Designing a minibinder against YafP

A lone tryptophan sits in a helix at the binding site of the putative N-acetyltransferase YafP from Rhodobacterales, near a strand with exposed backbone and several arginines. Here a 63-residue minibinder is mutated against that site, and each step is compared with the best design so far, called the reference. All structures and binding outcomes come from computation, and none has been measured.

Target sequence: MTPPTIRKGKPGDGPAAYALFYQAVHKGAAAFYEPKERAAWAPPCPAPDWEARLLSGHCIIGEDDSADMIGFMTLGKDGYLDFAYVAPAWMGKGVATAIYDEIERIARRENMAILSTEASYLAQRFLTRNGWQTDARQNVIRSSTTITNFRMSKALP

Starting binder: MDEEEYGPGELPADYEDDDQVDVFMPDGTIVVLEAEDFKKHPELRKYRFRLRRYRRFRLRRRR

Predicted structure:
Amino acid sequence: MTPPTIRKGKPGDGPAAYALFYQAVHKGAAAFYEPKERAAWAPPCPAPDWEARLLSGHCIIGEDDSADMIGFMTLGKDGYLDFAYVAPAWMGKGVATAIYDEIERIARRENMAILSTEASYLAQRFLTRNGWQTDARQNVIRSSTTITNFRMSKALP
Amino acid sequence: MDEEEYGPGELPADYEDDDQVDVFMPDGTIVVLEAEDFKKHPELRKYRFRLRRYRRFRLRRRR
């Protein structure tokens, strides 16, 4: 498999990133979350500020040979990993690792002492393999739905 | 301060409805909800909680 091309996110990436995010949640996380939980997590339409949120820190995009987006991750300047998603068809093929390696390189270049996130069950597995620890289980209440995720962190010496 | 520990008791006077509240349960689990919803759960006021202010751009997906 050809390694994905890694690039910075840019204006205009919002729609493709949201479509990818939607599929990753509704198809990729289906083994871990009920339909109602996935609907609460990823509604059909993004909020108006979606692209601004996507691009507010370090947005790293993975692309296939046709320059189609196949994954993305975002790292806030405070070390918070906000989004980390891979298209379901590309899962298990090293895409997340390639994007994550760039994320961690940026974090170290900017002297971030600790990274943090609130990870789904699926993201928790990936991040644990990348040296993150689980700090707490969370029950996130959204209206009539409770979604379990995990606080995770990684110290960068 | 973006994250201040409080409780038991009421939210500080300067909260905003979409501020995130982390309630620290005795079993080590964290219950996370918006301040607007926290007000609807008086049973949670007996536990320590932390208010995460919305003043910076949101780090988590939200509605």

At the start, the binder's third strand pairs with the target, Ile30 and Val32 making backbone hydrogen bonds to target Arg137, Asn139 and Ile141. Binder Asp22 and Arg52 form salt bridges with target Arg151 and Glu118, respectively, and the binder's tail reaches target Arg53. Below, residues belong to the binder unless marked as the target's.

Step 1 introduces Val32Asn, Leu59Ile and Arg60Trp, which sharply lower predicted affinity. The variant has no reliable placement. Val32 lay against target Gln138 and Val140, and polar asparagine may suit that strand position poorly, though the tail mutations could also be responsible.

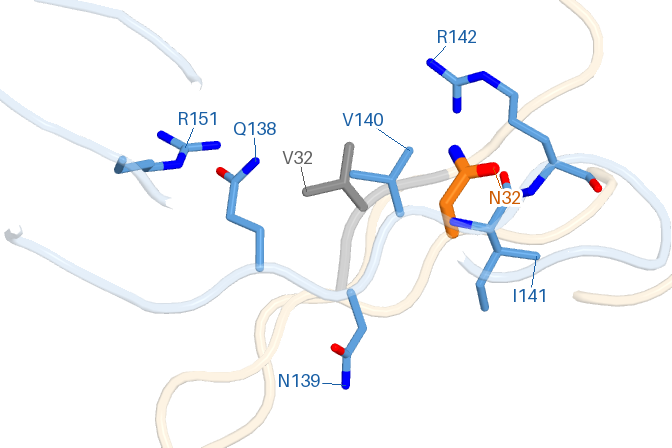
Val32Asn overlaid on the earlier pose near target Gln138 and Val140, with the old side chain gray, the new one orange and target residues blue. Here and below, any dashes link polar atoms that lie close in one sampled model; only those that persist from model to model count as bonds in the text.

In step 2, the Leu33Lys, Leu59Arg and Arg61His variant is predicted to be a far weaker binder than the reference. No dependable pose emerges. Leu33 covered target Ile141, and replacing two leucines with positive residues plausibly sits badly with an arginine-rich site.

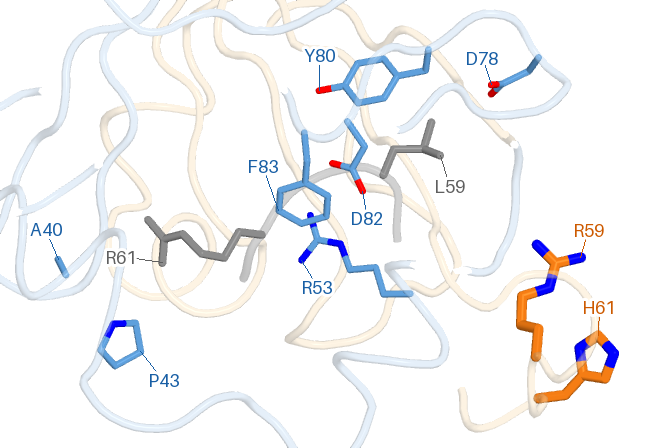
Arg61His and Leu59Arg overlaid on the earlier pose, with target Arg53, Tyr80 and Asp82.

Once step 3 introduces Gln20Asp, Leu33Met and Arg63Phe, the model gives a tighter binder, which becomes the reference. In the second strand, Gln20 only grazed target Glu118, whereas Asp20 forms a salt bridge with target Arg142. Met33 keeps the contact with target Ile141. The terminal residue, previously almost free, now nestles against target Ala40, Trp41, Val140, Arg142 and Ile147, a largely nonpolar patch that should suit a phenyl ring. The pose shifts, bringing Ile30 and Arg52 to target Gln138 and Leu59 to target Asp49. This step alone cannot divide the credit.

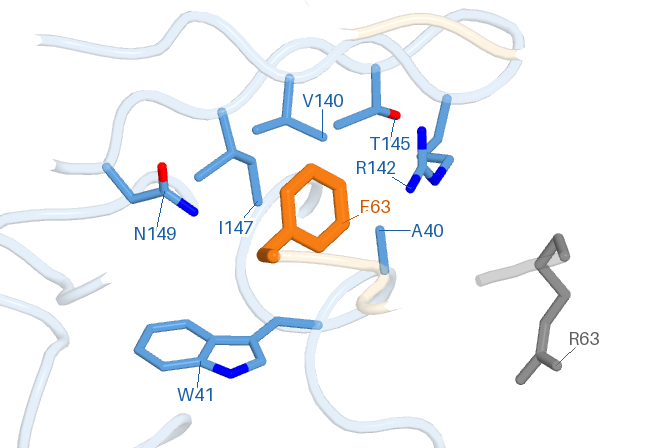
Arg63Phe, with the old binder overlaid on the new pose, among target Trp41, Val140 and Ile147.

The binder bearing Val31Ile, in step 4, performs like the reference in the prediction. Either branched side chain rests on target Ile141, so the extra carbon seems to add nothing. Val31 stays.

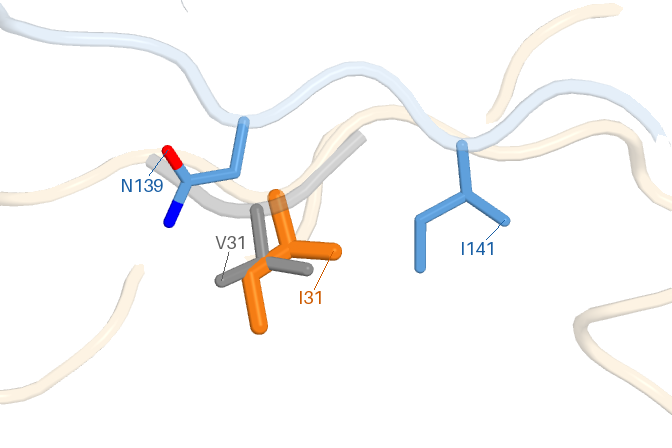
Val31Ile beside target Asn139 and Ile141.

In step 5, Gly7Glu has no appreciable effect on modelled binding and is not kept. This loop position makes no lasting target contact with either residue.

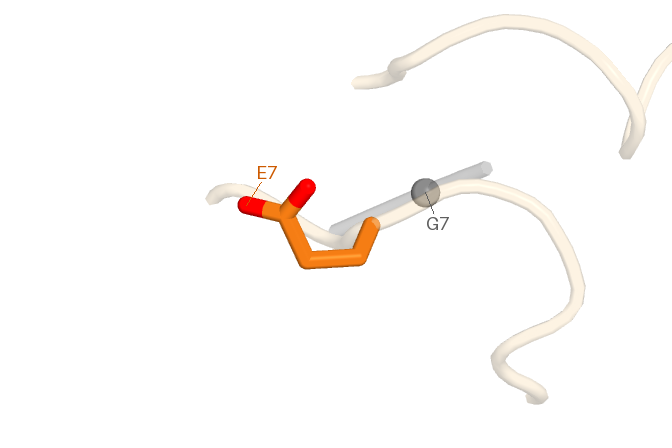
Gly7Glu, with no target residue near enough to draw.

Introducing Glu3Asp and Asp20Leu in step 6 lowers predicted affinity. Two salt bridges disappear: the shorter Asp3 loses target Arg151, and uncharged Leu20 loses target Arg142. The pose also shifts, and either mutation could carry the cost.

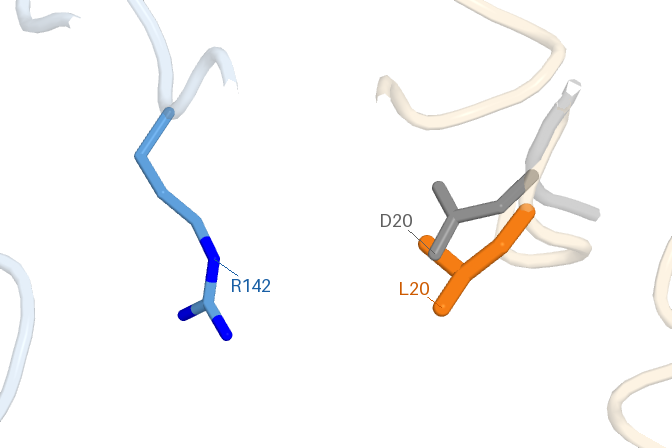
Asp20Leu with target Arg142.

In step 7, the Glu3Ala, Asp22Glu and Phe57His variant is expected to bind about as well as the reference, which stands. Glu22 preserves the bridge to target Arg151, Ala3 loses its own, and position 57 leaves target Ala52 and Ser56. The Glu3 bridge thus looks dispensable, pointing to Asp20Leu as the trouble in step 6.

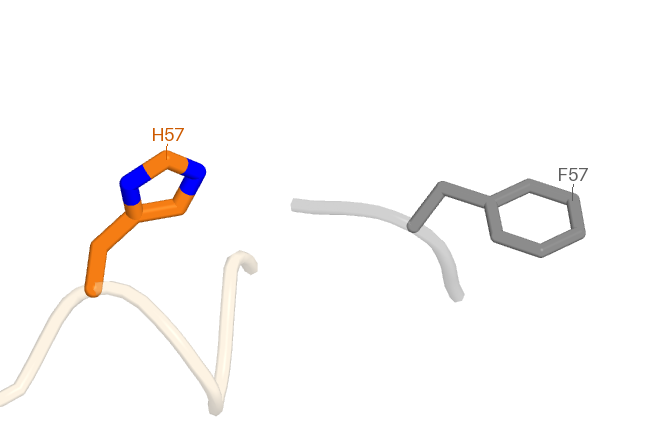
Phe57His, with the old binder overlaid on the new pose and no target residue near enough to draw.

With Asp20Asn, Asp22Glu and Glu34Ser in step 8, the design becomes a weaker binder in the model. Glu22 again holds target Arg151, and Glu34 had little contact to lose. Asparagine has aspartate's shape without its charge, so the lost bridge to target Arg142, accompanied by a shifted pose, is the likeliest cause.

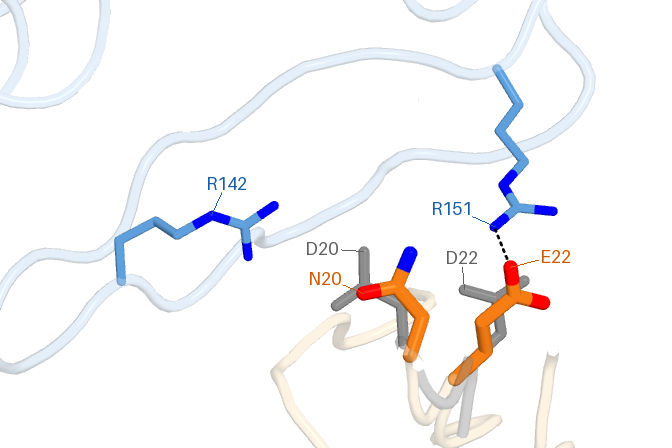
Asp22Glu and Asp20Asn with target Arg142 and Arg151.

The step 9 binder, bearing Ile30Leu, Arg52His and Arg62Trp, is predicted to underperform the reference badly. It cannot be placed with confidence. Leucine favors strands less than isoleucine, and histidine is unlikely to replace Arg52's bridge to target Glu118, but neither effect can be separated from that of the bulky tryptophan.

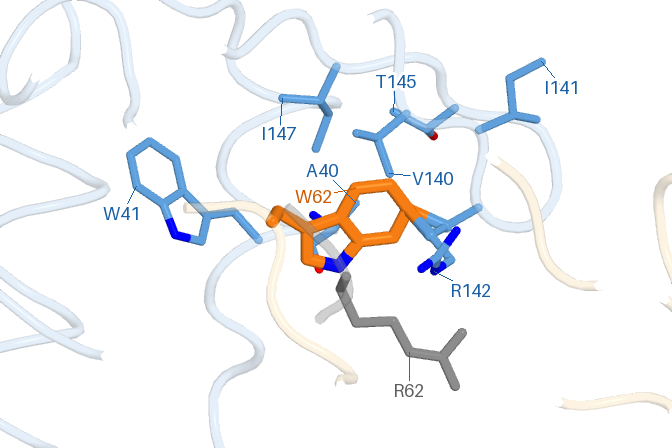
Arg62Trp with target Ala40, Trp41 and Arg142.

In step 10, Pro8Tyr, Asp20Glu and Phe63Arg impair computed binding. Position 8 stays out of contact, and Glu20 still pairs with target Arg142. Arg63, however, merely brushes target Trp41 in a shifted pose, suggesting that the lost aromatic packing matters.

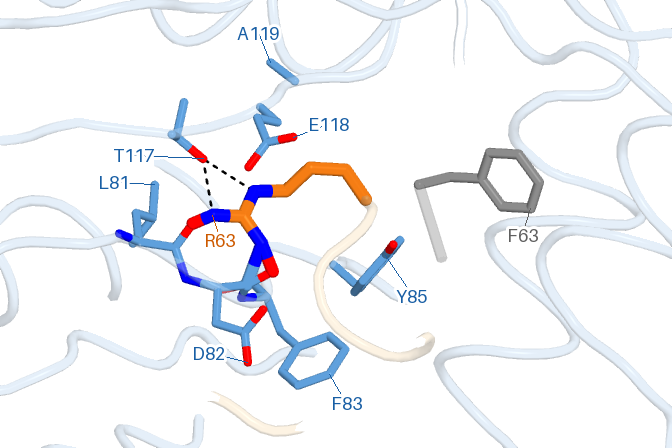
Phe63Arg, with the old binder overlaid on the new pose, near target Asp82, Phe83 and Glu118.

Introducing Ile30Leu, Val32Gly and Arg50Tyr in step 11 greatly lowers predicted affinity and leaves no trustworthy pose. Glycine removes the side chain that met target Gln138 and Val140, and probably loosens the pairing strand. Any relief from removing Arg50's charge near target Arg151 fails to compensate.

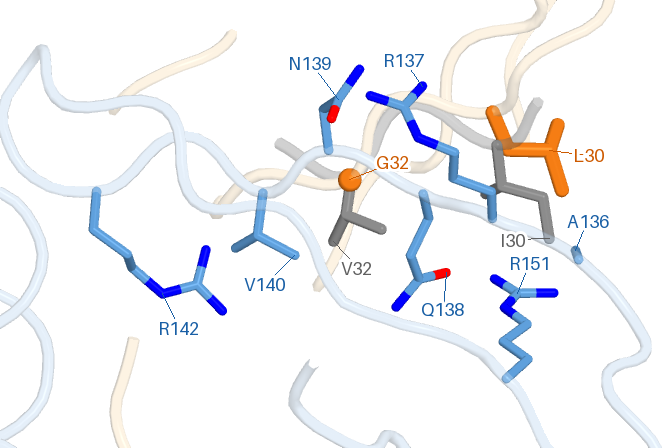
Ile30Leu and Val32Gly along target Ala136 to Val140.

Versus the reference, the Asp20Gln variant of step 12 is predicted to be the weaker binder. The bridge to target Arg142 goes, the pose moves, and Leu59 leaves target Asp49. This single reversion isolates Asp20 as a contributor, most likely through its negative charge.

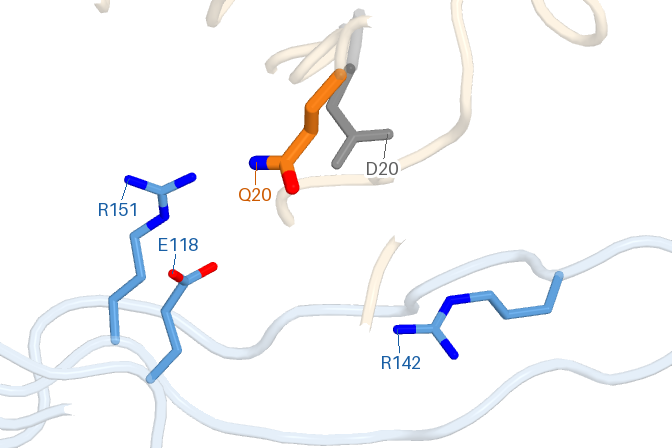
Asp20Gln with target Glu118, Arg142 and Arg151.

Once Glu10Asp and Arg60Lys are introduced in step 13, the design is modelled as a tighter binder, and both are carried forward. Loop position 10 has no stable contact before or after. Arg60 pressed against the like-charged target Arg142, while Lys60, though still nearby, stops packing there and makes a backbone hydrogen bond to target Arg53. Arg61 gains packing on target Arg53 and a bridge to target Glu118, and Arg62 bonds to the backbone of target Ala40. A better-seated tail may explain the gain, which comes despite Arg52 losing its hydrogen bond to target Gln138, but neither mutation is tested alone.

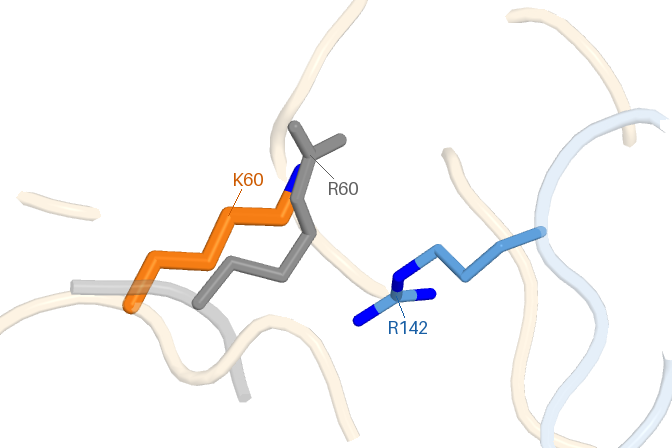
Arg60Lys beside target Arg142.

In step 14, the binder bearing Gly7Glu outperforms the reference in the prediction and replaces it. Glu7 still has no lasting target contact. Elsewhere, Arg61 gains a hydrogen bond to the backbone of target Asp82 and packing on target Glu118, while Arg58 releases target Asp78 and Tyr80. The contacts do not clearly explain the gain, but the contrast with step 5 shows that an outcome can depend on the surrounding sequence.

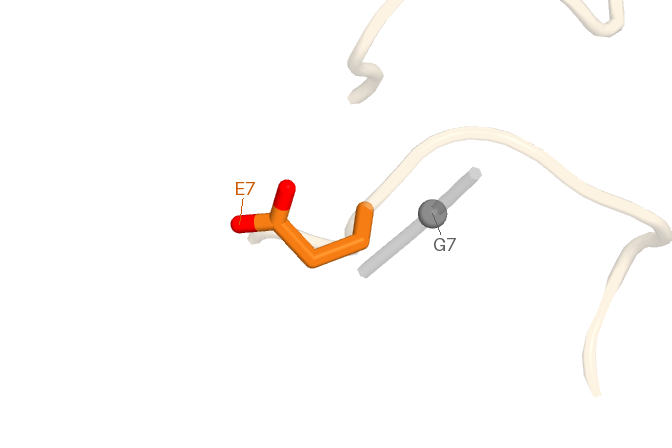
Gly7Glu, with no target residue within drawing range.

In step 15, Val32Phe and Glu34Trp severely impair predicted binding, and no convincing pose remains. Val32 sat within the strand pairing, while Glu34 only skimmed target Arg142. Two large rings may crowd the strands apart.

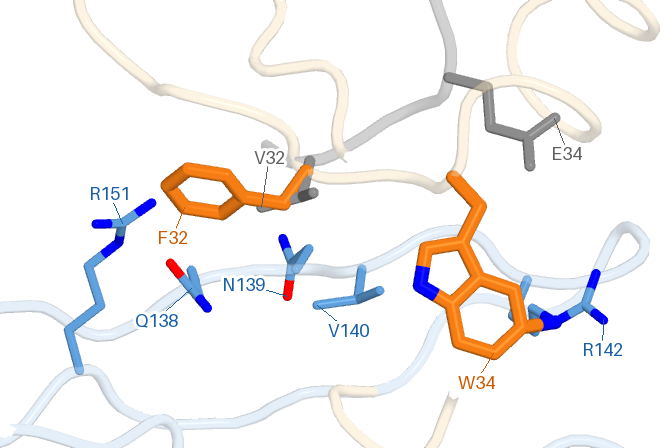
Val32Phe and Glu34Trp with target Gln138, Val140 and Arg142.

Introducing Val31Ile and Lys46Arg in step 16 keeps expected affinity about level, and neither is retained. Position 31 again leans on target Ile141, and loop position 46 stays off the interface.

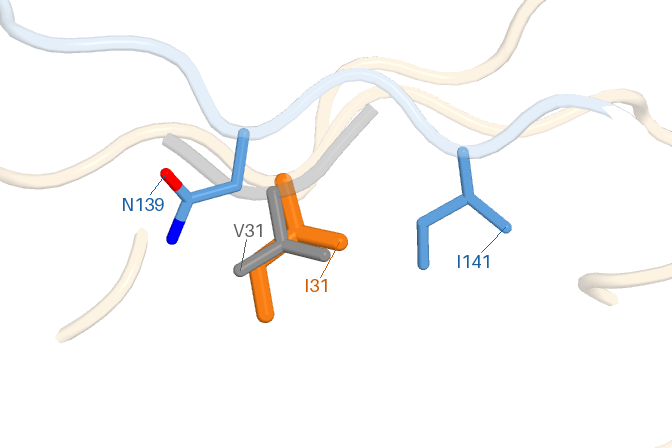
Val31Ile with target Asn139 and Ile141.

In step 17, the Asp22Glu, Lys60Arg and Phe63Arg variant is computed to be much weaker than the reference. Glu22 keeps its bridge to target Arg151, but neither new arginine holds the target, and Arg61 loses contacts as the pose shifts. Since Asp22Glu was tolerated in step 7, the tail reversions are the probable cause.

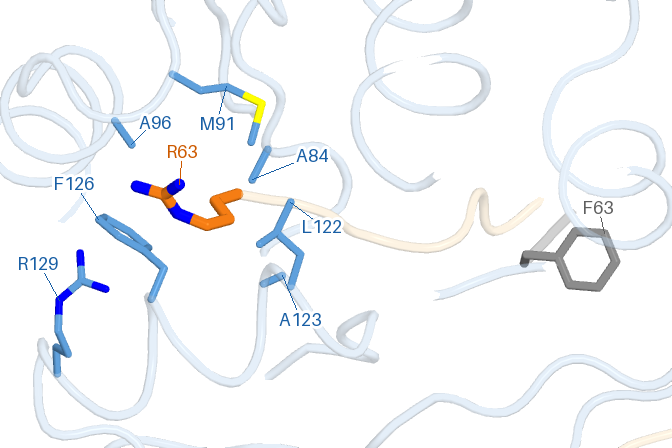
Phe63Arg, with the old binder overlaid on the new pose, near target Leu122, Phe126 and Arg129.

Once step 18 brings in Glu3Gln and Arg62Tyr, the design becomes a weaker binder in the model. Gln3 gives up the bridge to target Arg151. Tyr62 lies against target Arg142 but lacks Arg62's hydrogen bonds to that residue and to target Ala40. Given that position 3 tolerated alanine earlier, those lost bonds seem the better explanation.

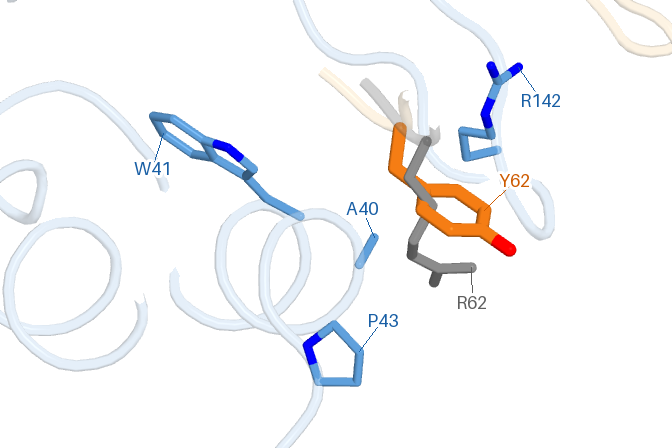
Arg62Tyr with target Ala40, Trp41 and Arg142.

The binder bearing Asp20Ala and Leu59Tyr, in step 19, falls far below the reference in predicted binding. Ala20 cannot pair with target Arg142, and Tyr59 trades target Asp49 for target Ala52. The pose shifts and Lys60 loses its bond to target Arg53, so a displaced tail may compound the missing charge.

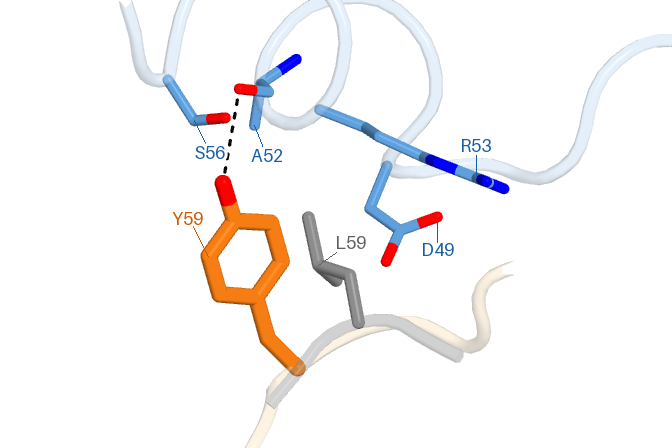
Leu59Tyr with target Asp49, Ala52 and Arg53.

The best design is the reference from step 14, carrying Gly7Glu, Glu10Asp, Gln20Asp, Leu33Met, Arg60Lys and Arg63Phe. It is predicted to bind far better than the start, with a confidently modelled interface.

Final binder: MDEEEYEPGDLPADYEDDDDVDVFMPDGTIVVMEAEDFKKHPELRKYRFRLRRYRRFRLKRRF

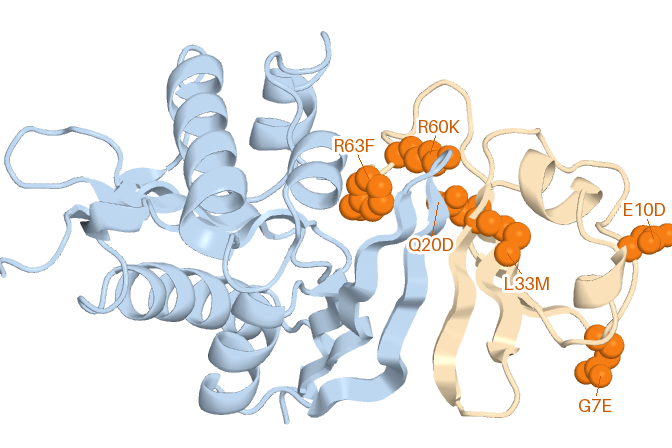
The final complex, with the target pale blue, the binder pale orange and side chains that differ from the start as orange spheres.

The predictions favor a binder that pairs a strand with target Arg137 to Ile141, using the beta-branched Ile30 and Val32 and nonpolar side chains at 31 and 33. Every variant altering 30 or 32 fares much worse, although always alongside other mutations. They also favor acidic residues facing the target's arginines: aspartate at 20 for target Arg142, and aspartate or glutamate at 22 for target Arg151. Arg52 supplies the opposite charge for target Glu118.

In the tail, the favored arrangement has Leu59 packing on target Asp49 and Arg53, Lys60, Arg61 and Arg62 supplying hydrogen bonds, and Phe63 covering the nonpolar patch around target Trp41. The changes to avoid, on these predictions, are a neutral residue at 20, arginine at 63, and polar, flexible or bulky replacements at 32.